Biochemist: Our target is a bacterial maturase, or possibly one domain of it. The site is a mostly helical surface mixing basic and hydrophobic side chains.

The target sequence: MKRLTSRKKFKAKLLALKEWLKANRTSPVPELMKTVVAKVRGHIAYYGVTDNSHGIGRYVHAVRLLLFKWLDRRGKRGSMTLEKFRQFLNKFPLPRPLILVNLFESR

The starting design, a 78-residue minibinder with three helices: DEEDYEFYRYFFGYDDEEVSEEERRRFRREVFNEFMRVIREDYRELERYLNRYGLPFDYEEYYEFMEEMEELFRDFEQ

The predicted pose of the binder on its target:
């Protein structure tokens, strides 16, 4: 029961983000990325009380995939490559989950 | 803004050649495979760490998340 409720909440959050990105297909990129970063940062801050993924940052991984899809659909289809995407994220970095950083840095 | 013109031209492929739908599907599959490889590597590193310290790894969470990512990919292909 508890695991099913957590799974439904996570899936609903991903669906909400997907729909938000779709509704914001033509937004200026810097403004869109400010909002995406804020959504990720808010998720990380809430992370330890409601939707914890062992520090793997499941939401961040899903955000990256949805963001790649958004970028590819925003421009000429098929033009966004993995290398371009890495360069994009260097310019607009996403926040990293604190738990994951502490896990590896504690060595 | 004109300062951002080269940024948008580069990232959104305004000068790139059109690709066939078959090439787009192949390219997107390669992208998904790379995302999944990165996620699997993160979980492998976590599993190794937990095993070193005798802590349990949550395989159910792992398989559930991998299923969610596959669902996202299917939507991406549409």
């Amino acid at each position: 029961m508890k695991r099913l409720t957590s799974r439904k909440k996570f899936k609903a959050k991903l669906l909400a983000l997907k729909e938000w990105l779709k509704a914001n297909r033509t937004s200026p990129v810097p403004e869109l990325m400010k909002t995406v970063v804020a959504k990720v940062r808010g998720h990380i801050a809430y992370y330890g009380v409601t939707d914890n993924s062992h520090g793997i940052g499941r939401y961040v991984h899903a955000v990256r995939l949805l963001l790649f899809k958004w970028l590819d659909r925003r421009g000429k289809r098929g033009s966004m490559t993995l290398e371009k995407f890495r360069q994009f994220l260097n310019k607009f970095p996403l926040p990293r989950p604190l738990i994951l950083v502490n896990l590896f840095e504690s060595r | 803004d004109e300062e951002d013109y080269e940024f948008y031209r580069y990232f959104f492929g305004y000068d790139d050649e059109e690709v066939s739908e078959e090439e787009r599907r192949r390219f997107r599959r390669e992208v998904f495979n790379e995302f999944m490889r990165v996620i699997r590597e993160d979980y492998r590193e976590l599993e190794r760490y937990l095993n070193r310290y005798g802590l349990p790894f949550d395989y159910e969470e792992y398989y559930e998340f991998m299923e969610e990512m596959e669902e996202l990919f299917r939507d991406f292909e549409q």

Structural biologist: All structures and outcomes here are predictions, and none rests on measurement.

Biochemist: What comes of the first trial, with Phe7→Tyr, Tyr8→Gln, Phe11→Leu and Phe12→Ile in binder helix 1?

Structural biologist: It scores about level with the start, which remains the running best. All four positions lose contacts, with Leu11 holding only target Phe88, so the contacts don't readily explain the tie.

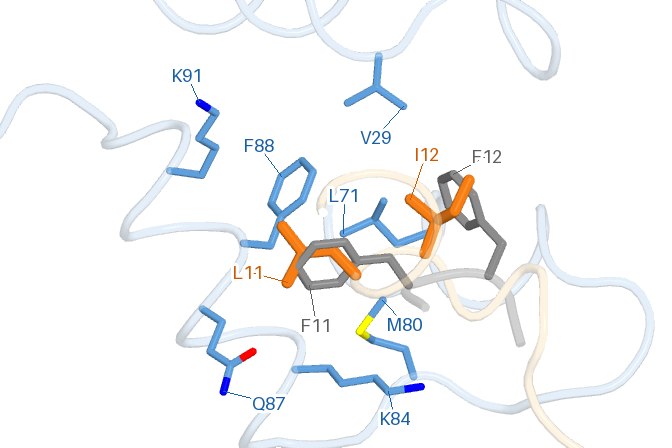
Phe12→Ile and Phe11→Leu near target Val29, Leu71 and Phe88, with old side chains gray, new ones orange and target residues blue. These views use one predicted model apiece and draw its polar contacts as dashes; only those that persist from model to model count as bonds in the text.

Biochemist: What about Glu17→Lys, Arg24→Glu, Phe65→Asn and Glu68→Asp?

Structural biologist: That design is predicted to bind worse. Glu24 and Asp68 gain salt bridges, but in helix 3, Phe65 lies against target Phe10, Arg58 and His61, whereas Asn65 keeps only Arg58. Losing the ring may outweigh the new charge pairs.

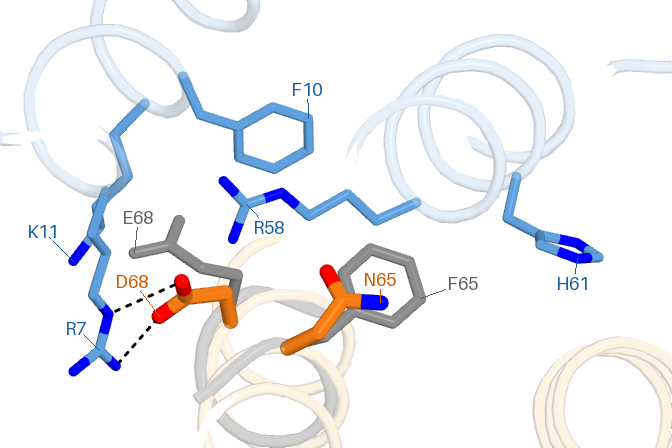
Phe65→Asn and Glu68→Asp beside target Phe10, Lys11, Arg58 and His61.

Biochemist: And Asp16→Asn, Glu34→Pro and Glu71→Lys?

Structural biologist: Together they are predicted to be very harmful, leaving no reliable binding pose. The original Asp16 and Glu34 pair with target Lys84 and Arg86. Both charges disappear, and proline probably disrupts helix 2.

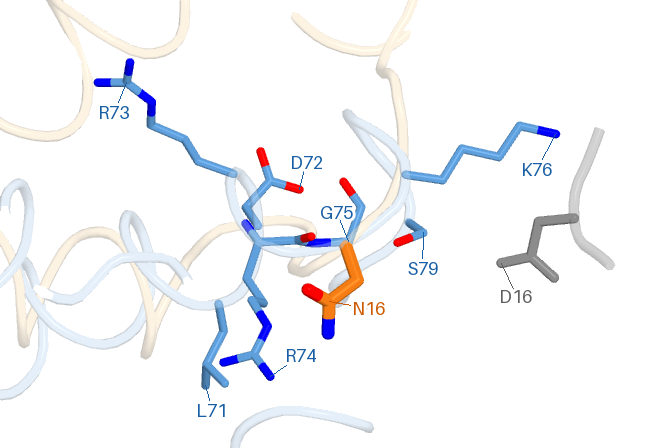
Asp16→Asn, overlaid on the earlier pose, near target Gly75 and Lys76.

Biochemist: How do Glu34→Lys, Ile39→Leu, Glu60→Tyr and Phe73→Val fare?

Structural biologist: They score far below the running best, and the new contacts are uncertain. Lysine may repel target Arg86, the former partner of Glu34, though replacing Ile39 against target His61 could also matter.

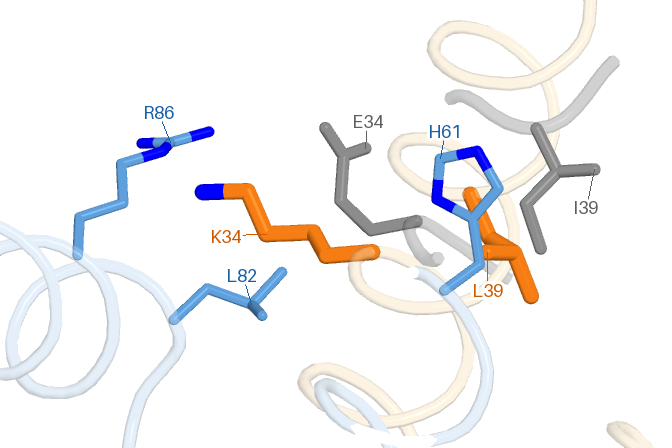
Glu34→Lys and Ile39→Leu with target His61, Leu82 and Arg86.

Biochemist: What do Phe12→Trp and Glu64→Asp do?

Structural biologist: They are predicted to be harmless, but aren't kept. Trp12 still rests on target Leu71 and Arg74, and Asp64 preserves the salt bridge to target Arg7, so similar chemistry apparently suffices.

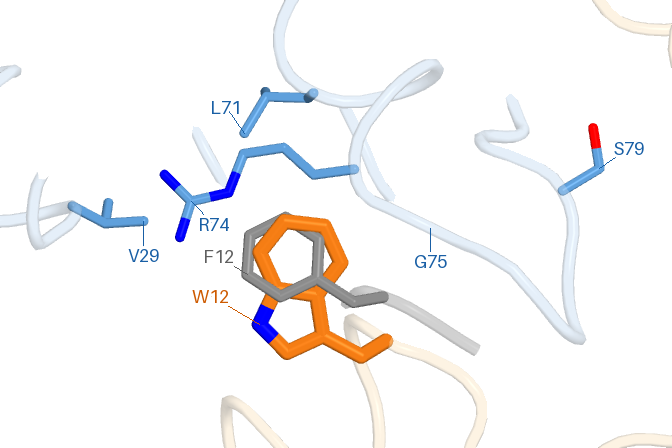
Phe12→Trp among target Val29, Leu71 and Arg74.

Biochemist: What happens with Phe12→Asp, Asp42→Phe, Glu61→Thr and Glu68→Thr?

Structural biologist: The result is expected to be a much weaker binder, and it can't be placed reliably. Asp12 brings a charge to where a ring covers target Val29 and Leu71, and Phe42 cannot supply aspartate's hydrogen bond to target His61. Either could be costly.

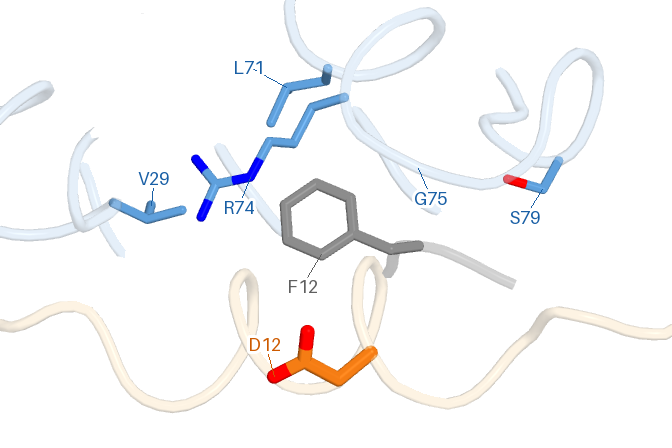
Phe12→Asp, overlaid on the earlier pose, with target Val29, Leu71 and Arg74.

Biochemist: And Leu46→Arg with Tyr49→Phe, in helix 2?

Structural biologist: This is expected to be a stronger binder and becomes the running best. Leu46 leans on target Ile56, whereas Arg46 hydrogen-bonds to the backbone of target Ser53 and His54. Position 49 loses its contact with target Leu103, so arginine seems the likelier contributor, though neither mutation is tested alone.

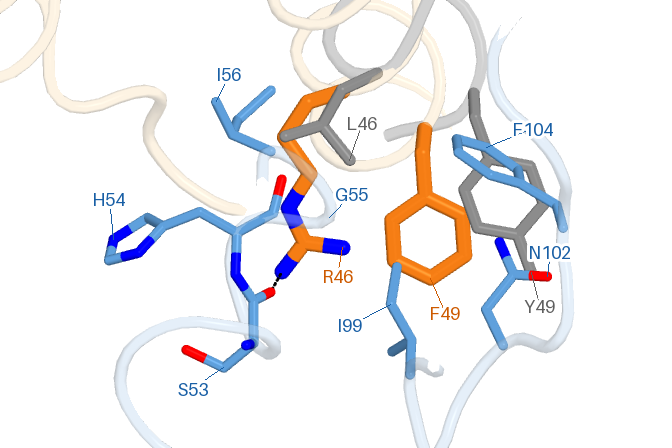
Leu46→Arg and Tyr49→Phe near target Ser53, His54, Ile56 and Phe104.

Biochemist: Building on that, what about Tyr8→Asn, Tyr10→Asp, Glu45→Phe and Asp75→Tyr?

Structural biologist: The variant is predicted to bind far worse. Position 8 lets go of target Val29, position 10 leaves target Lys84 and Gln87, and position 75 loses its salt bridge to target Lys18. Even Arg46 loses its hydrogen bonds, suggesting a broad disturbance.

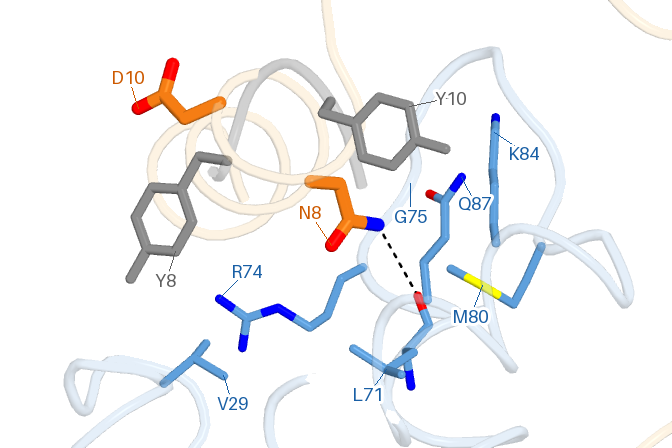
Tyr8→Asn and Tyr10→Asp with target Val29, Lys84 and Gln87.

Biochemist: How does Tyr10→Trp do alongside Tyr43→Phe?

Structural biologist: The pair scores below the running best. Trp10 stays against target Lys84 and Gln87 but lacks tyrosine's hydrogen bond to the latter, while position 43 moves from target Ile56 to His54 and Arg58. This trial can't separate the two effects.

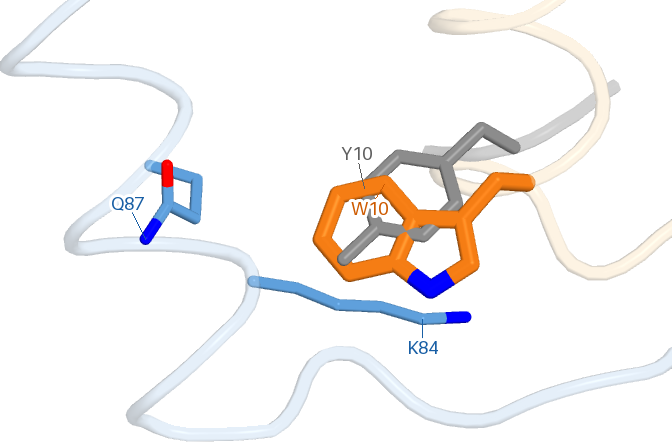
Tyr10→Trp beside target Lys84 and Gln87.

Biochemist: And Phe11→Ile, Val38→Glu and Ile39→Val?

Structural biologist: Predicted binding is about the same, so the running best stands. Ile11 retains target Lys84 and Phe88 but loses Gln87, Val39 still meets target His61, and Glu38 pairs with target Arg64. Small gains and losses may cancel.

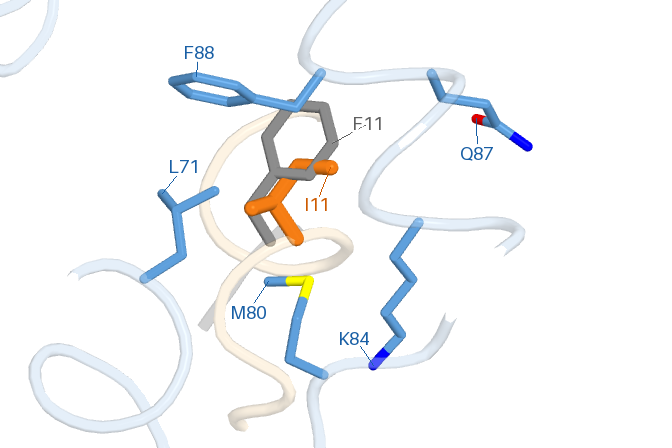
Phe11→Ile near target Lys84, Gln87 and Phe88.

Biochemist: What comes of Asp4→Glu, Tyr10→Trp and Phe35→Met?

Structural biologist: They are predicted to be helpful, and all three carry forward. In helix 2, Met35 keeps the ring's contacts with target Arg64, Leu65, Phe68 and Phe85 and adds Phe104, perhaps because a flexible chain fits more easily. Glu4 only grazes target Pro30. Trp10 again gives up the hydrogen bond to target Gln87; it appears in both a losing and a winning trial, so its own effect is unclear.

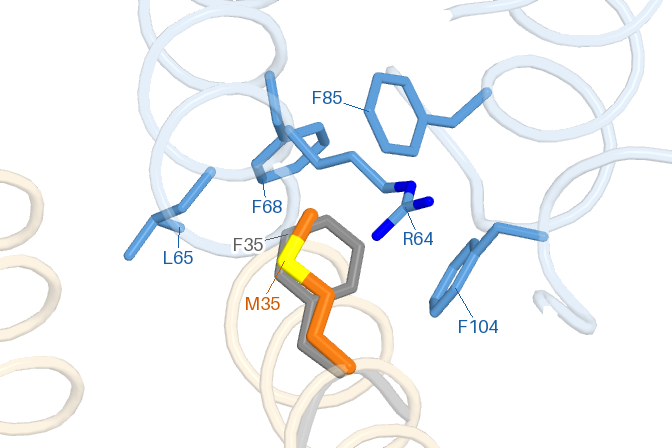
Phe35→Met among target Arg64, Leu65, Phe68, Phe85 and Phe104.

Biochemist: What about Gly13→His, Val31→Leu, Asp42→Met and Phe76→Tyr?

Structural biologist: That set scores far below the running best, with no dependable pose. Met42 gives up the acid that hydrogen-bonds to target His61. Val31 and Phe76 both sit against target Phe68, where larger side chains might be crowded.

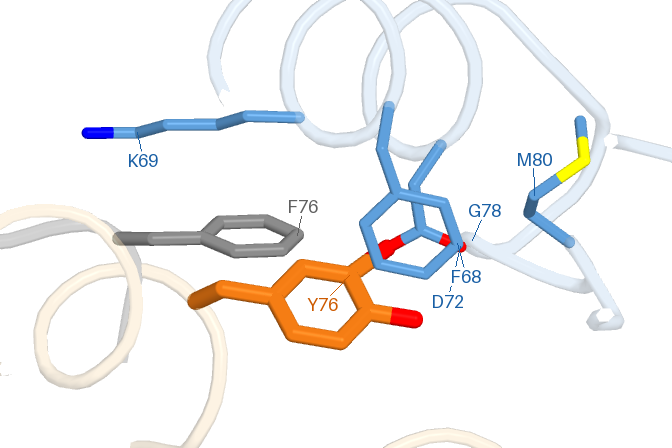
Phe76→Tyr with target Phe68, Lys69 and Asp72.

Biochemist: How do Asp16→Glu, Glu61→Gln and Leu72→Lys fare?

Structural biologist: They are predicted to be harmful and are dropped. Glu16 preserves the loop's salt bridge to target Lys84, but neutral Gln61 loses the one to target Arg58. Lys72 still touches target Leu65, though its positive charge may be unwelcome near target Lys69.

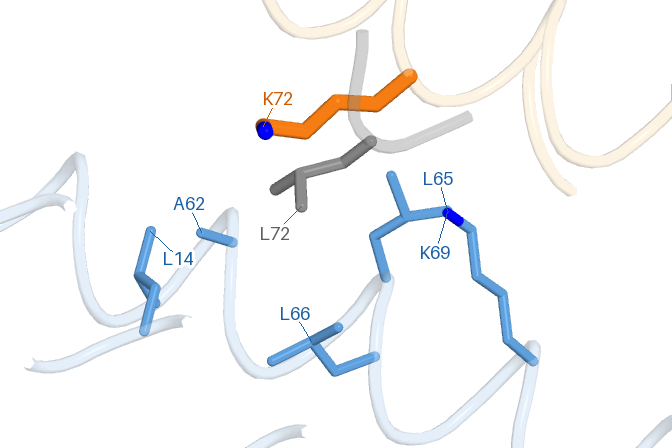
Leu72→Lys near target Leu65, Leu66 and Lys69.

Biochemist: And Tyr8→Leu, Phe27→Ala, Glu45→Arg and Glu68→Tyr?

Structural biologist: This design is predicted to bind better and becomes the running best. Glu68 touches only target Lys11, whereas Tyr68 also covers Phe10 and Leu14. Leu8 keeps target Val29 and adds Pro30. Ala27 largely withdraws from target Ser79 and Thr81, and Arg45 has no steady partner, so the added hydrophobic contact is a plausible reason for the gain.

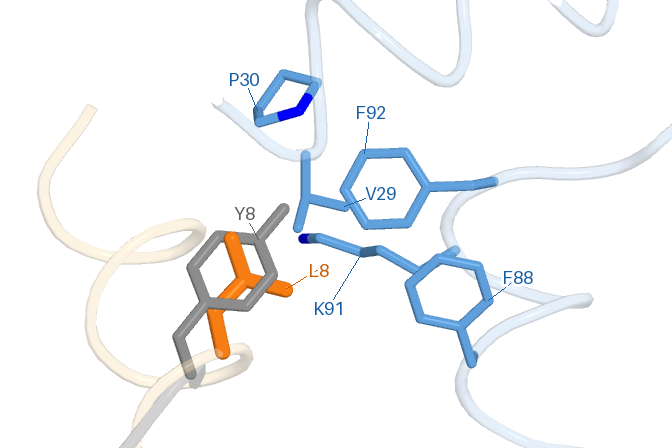
Tyr8→Leu beside target Val29, Pro30 and Phe92.

Biochemist: What do Glu61→Arg and Asp75→Glu do in helix 3?

Structural biologist: They score about level and aren't adopted. Glu75 maintains the salt bridge to target Lys18. Arg61 replaces an attraction to target Arg58 with a like charge, so that bridge seems dispensable, and its loss probably doesn't explain the earlier Gln61 result.

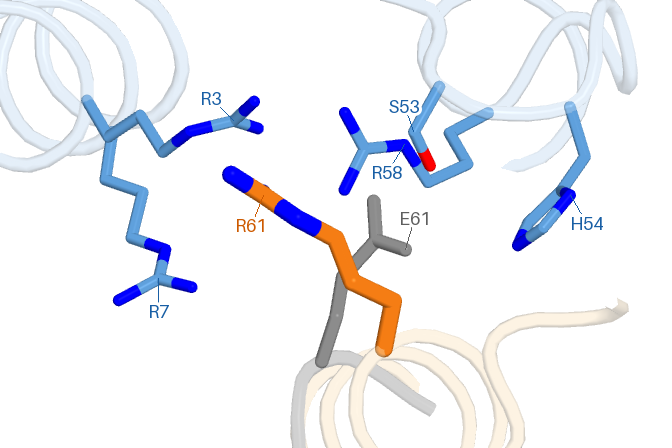
Glu61→Arg near target Arg3, His54 and Arg58.

Biochemist: And Trp10→Tyr, Glu34→Asp, Arg46→Leu and Tyr68→Leu?

Structural biologist: That is expected to be a weaker binder. Tyr10 regains its hydrogen bond to target Gln87, and Asp34 pairs with target Arg86 but leaves Leu103 and Phe104. Leu46 trades target His54 for Ile56, and Leu68 holds only target Phe10. Reduced packing may be responsible, though no mutation is isolated.

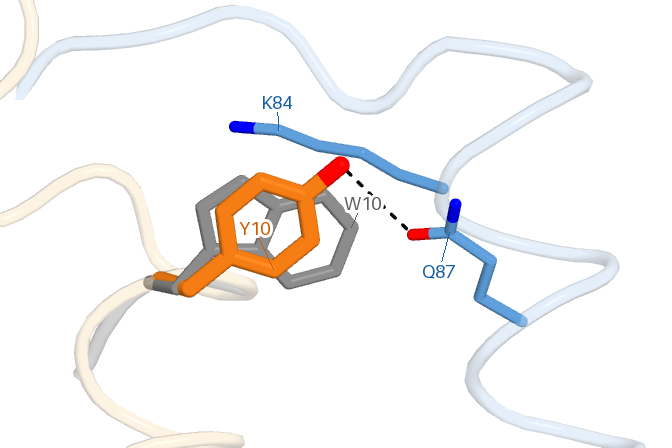
Trp10→Tyr beside target Lys84 and Gln87.

Biochemist: Which design is best overall?

Structural biologist: The one carrying Asp4→Glu, Tyr8→Leu, Tyr10→Trp, Phe27→Ala, Phe35→Met, Glu45→Arg, Leu46→Arg, Tyr49→Phe and Glu68→Tyr. It is predicted to bind far better than the start, with a confidently modelled interface.

Its sequence: DEEEYEFLRWFFGYDDEEVSEEERRRARREVFNEMMRVIREDYRRRERFLNRYGLPFDYEEYYEFMEYMEELFRDFEQ

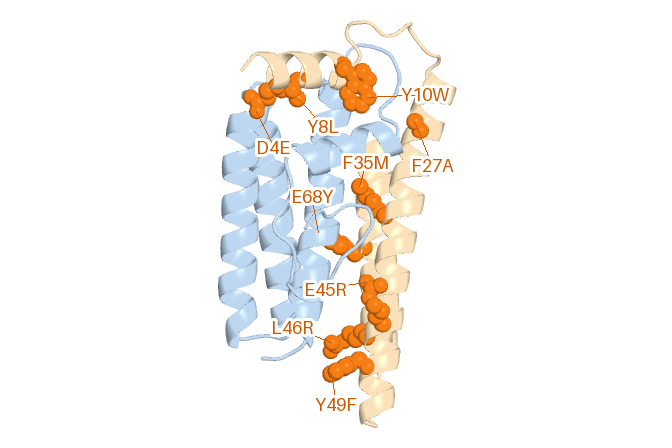
The whole final complex, with the target pale blue, the binder pale orange and side chains that differ from the start as orange spheres.

Biochemist: So what does this target want from a binder?

Structural biologist: The predictions favor hydrophobic contact from all three helices. In helix 1, Phe7, Leu8, Trp10, Phe11 and Phe12 cover the region around target Val29, Leu71, Lys84 and Phe88, and other nonpolar side chains are tolerated at 11 and 12. In helix 2, they favor nonpolar Val31 and Met35 against target Phe68, Asp42 bonding to target His61, and a long Arg46 reaching target His54. In helix 3, they favor rings at 65 and 68 over target Phe10, with Met69, Leu72 and Phe76 along target Leu65 and Phe68. Acids at 16, 64 and 75 complement target Lys84, Arg7 and Lys18.

The predictions disfavor sets that include aspartate at 10 or 12, asparagine at 65, lysine at 72, proline or lysine at 34, or a nonpolar residue at 42. Extra salt bridges don't reliably make up for lost packing. Because every trial combines mutations, each of these preferences remains an inference.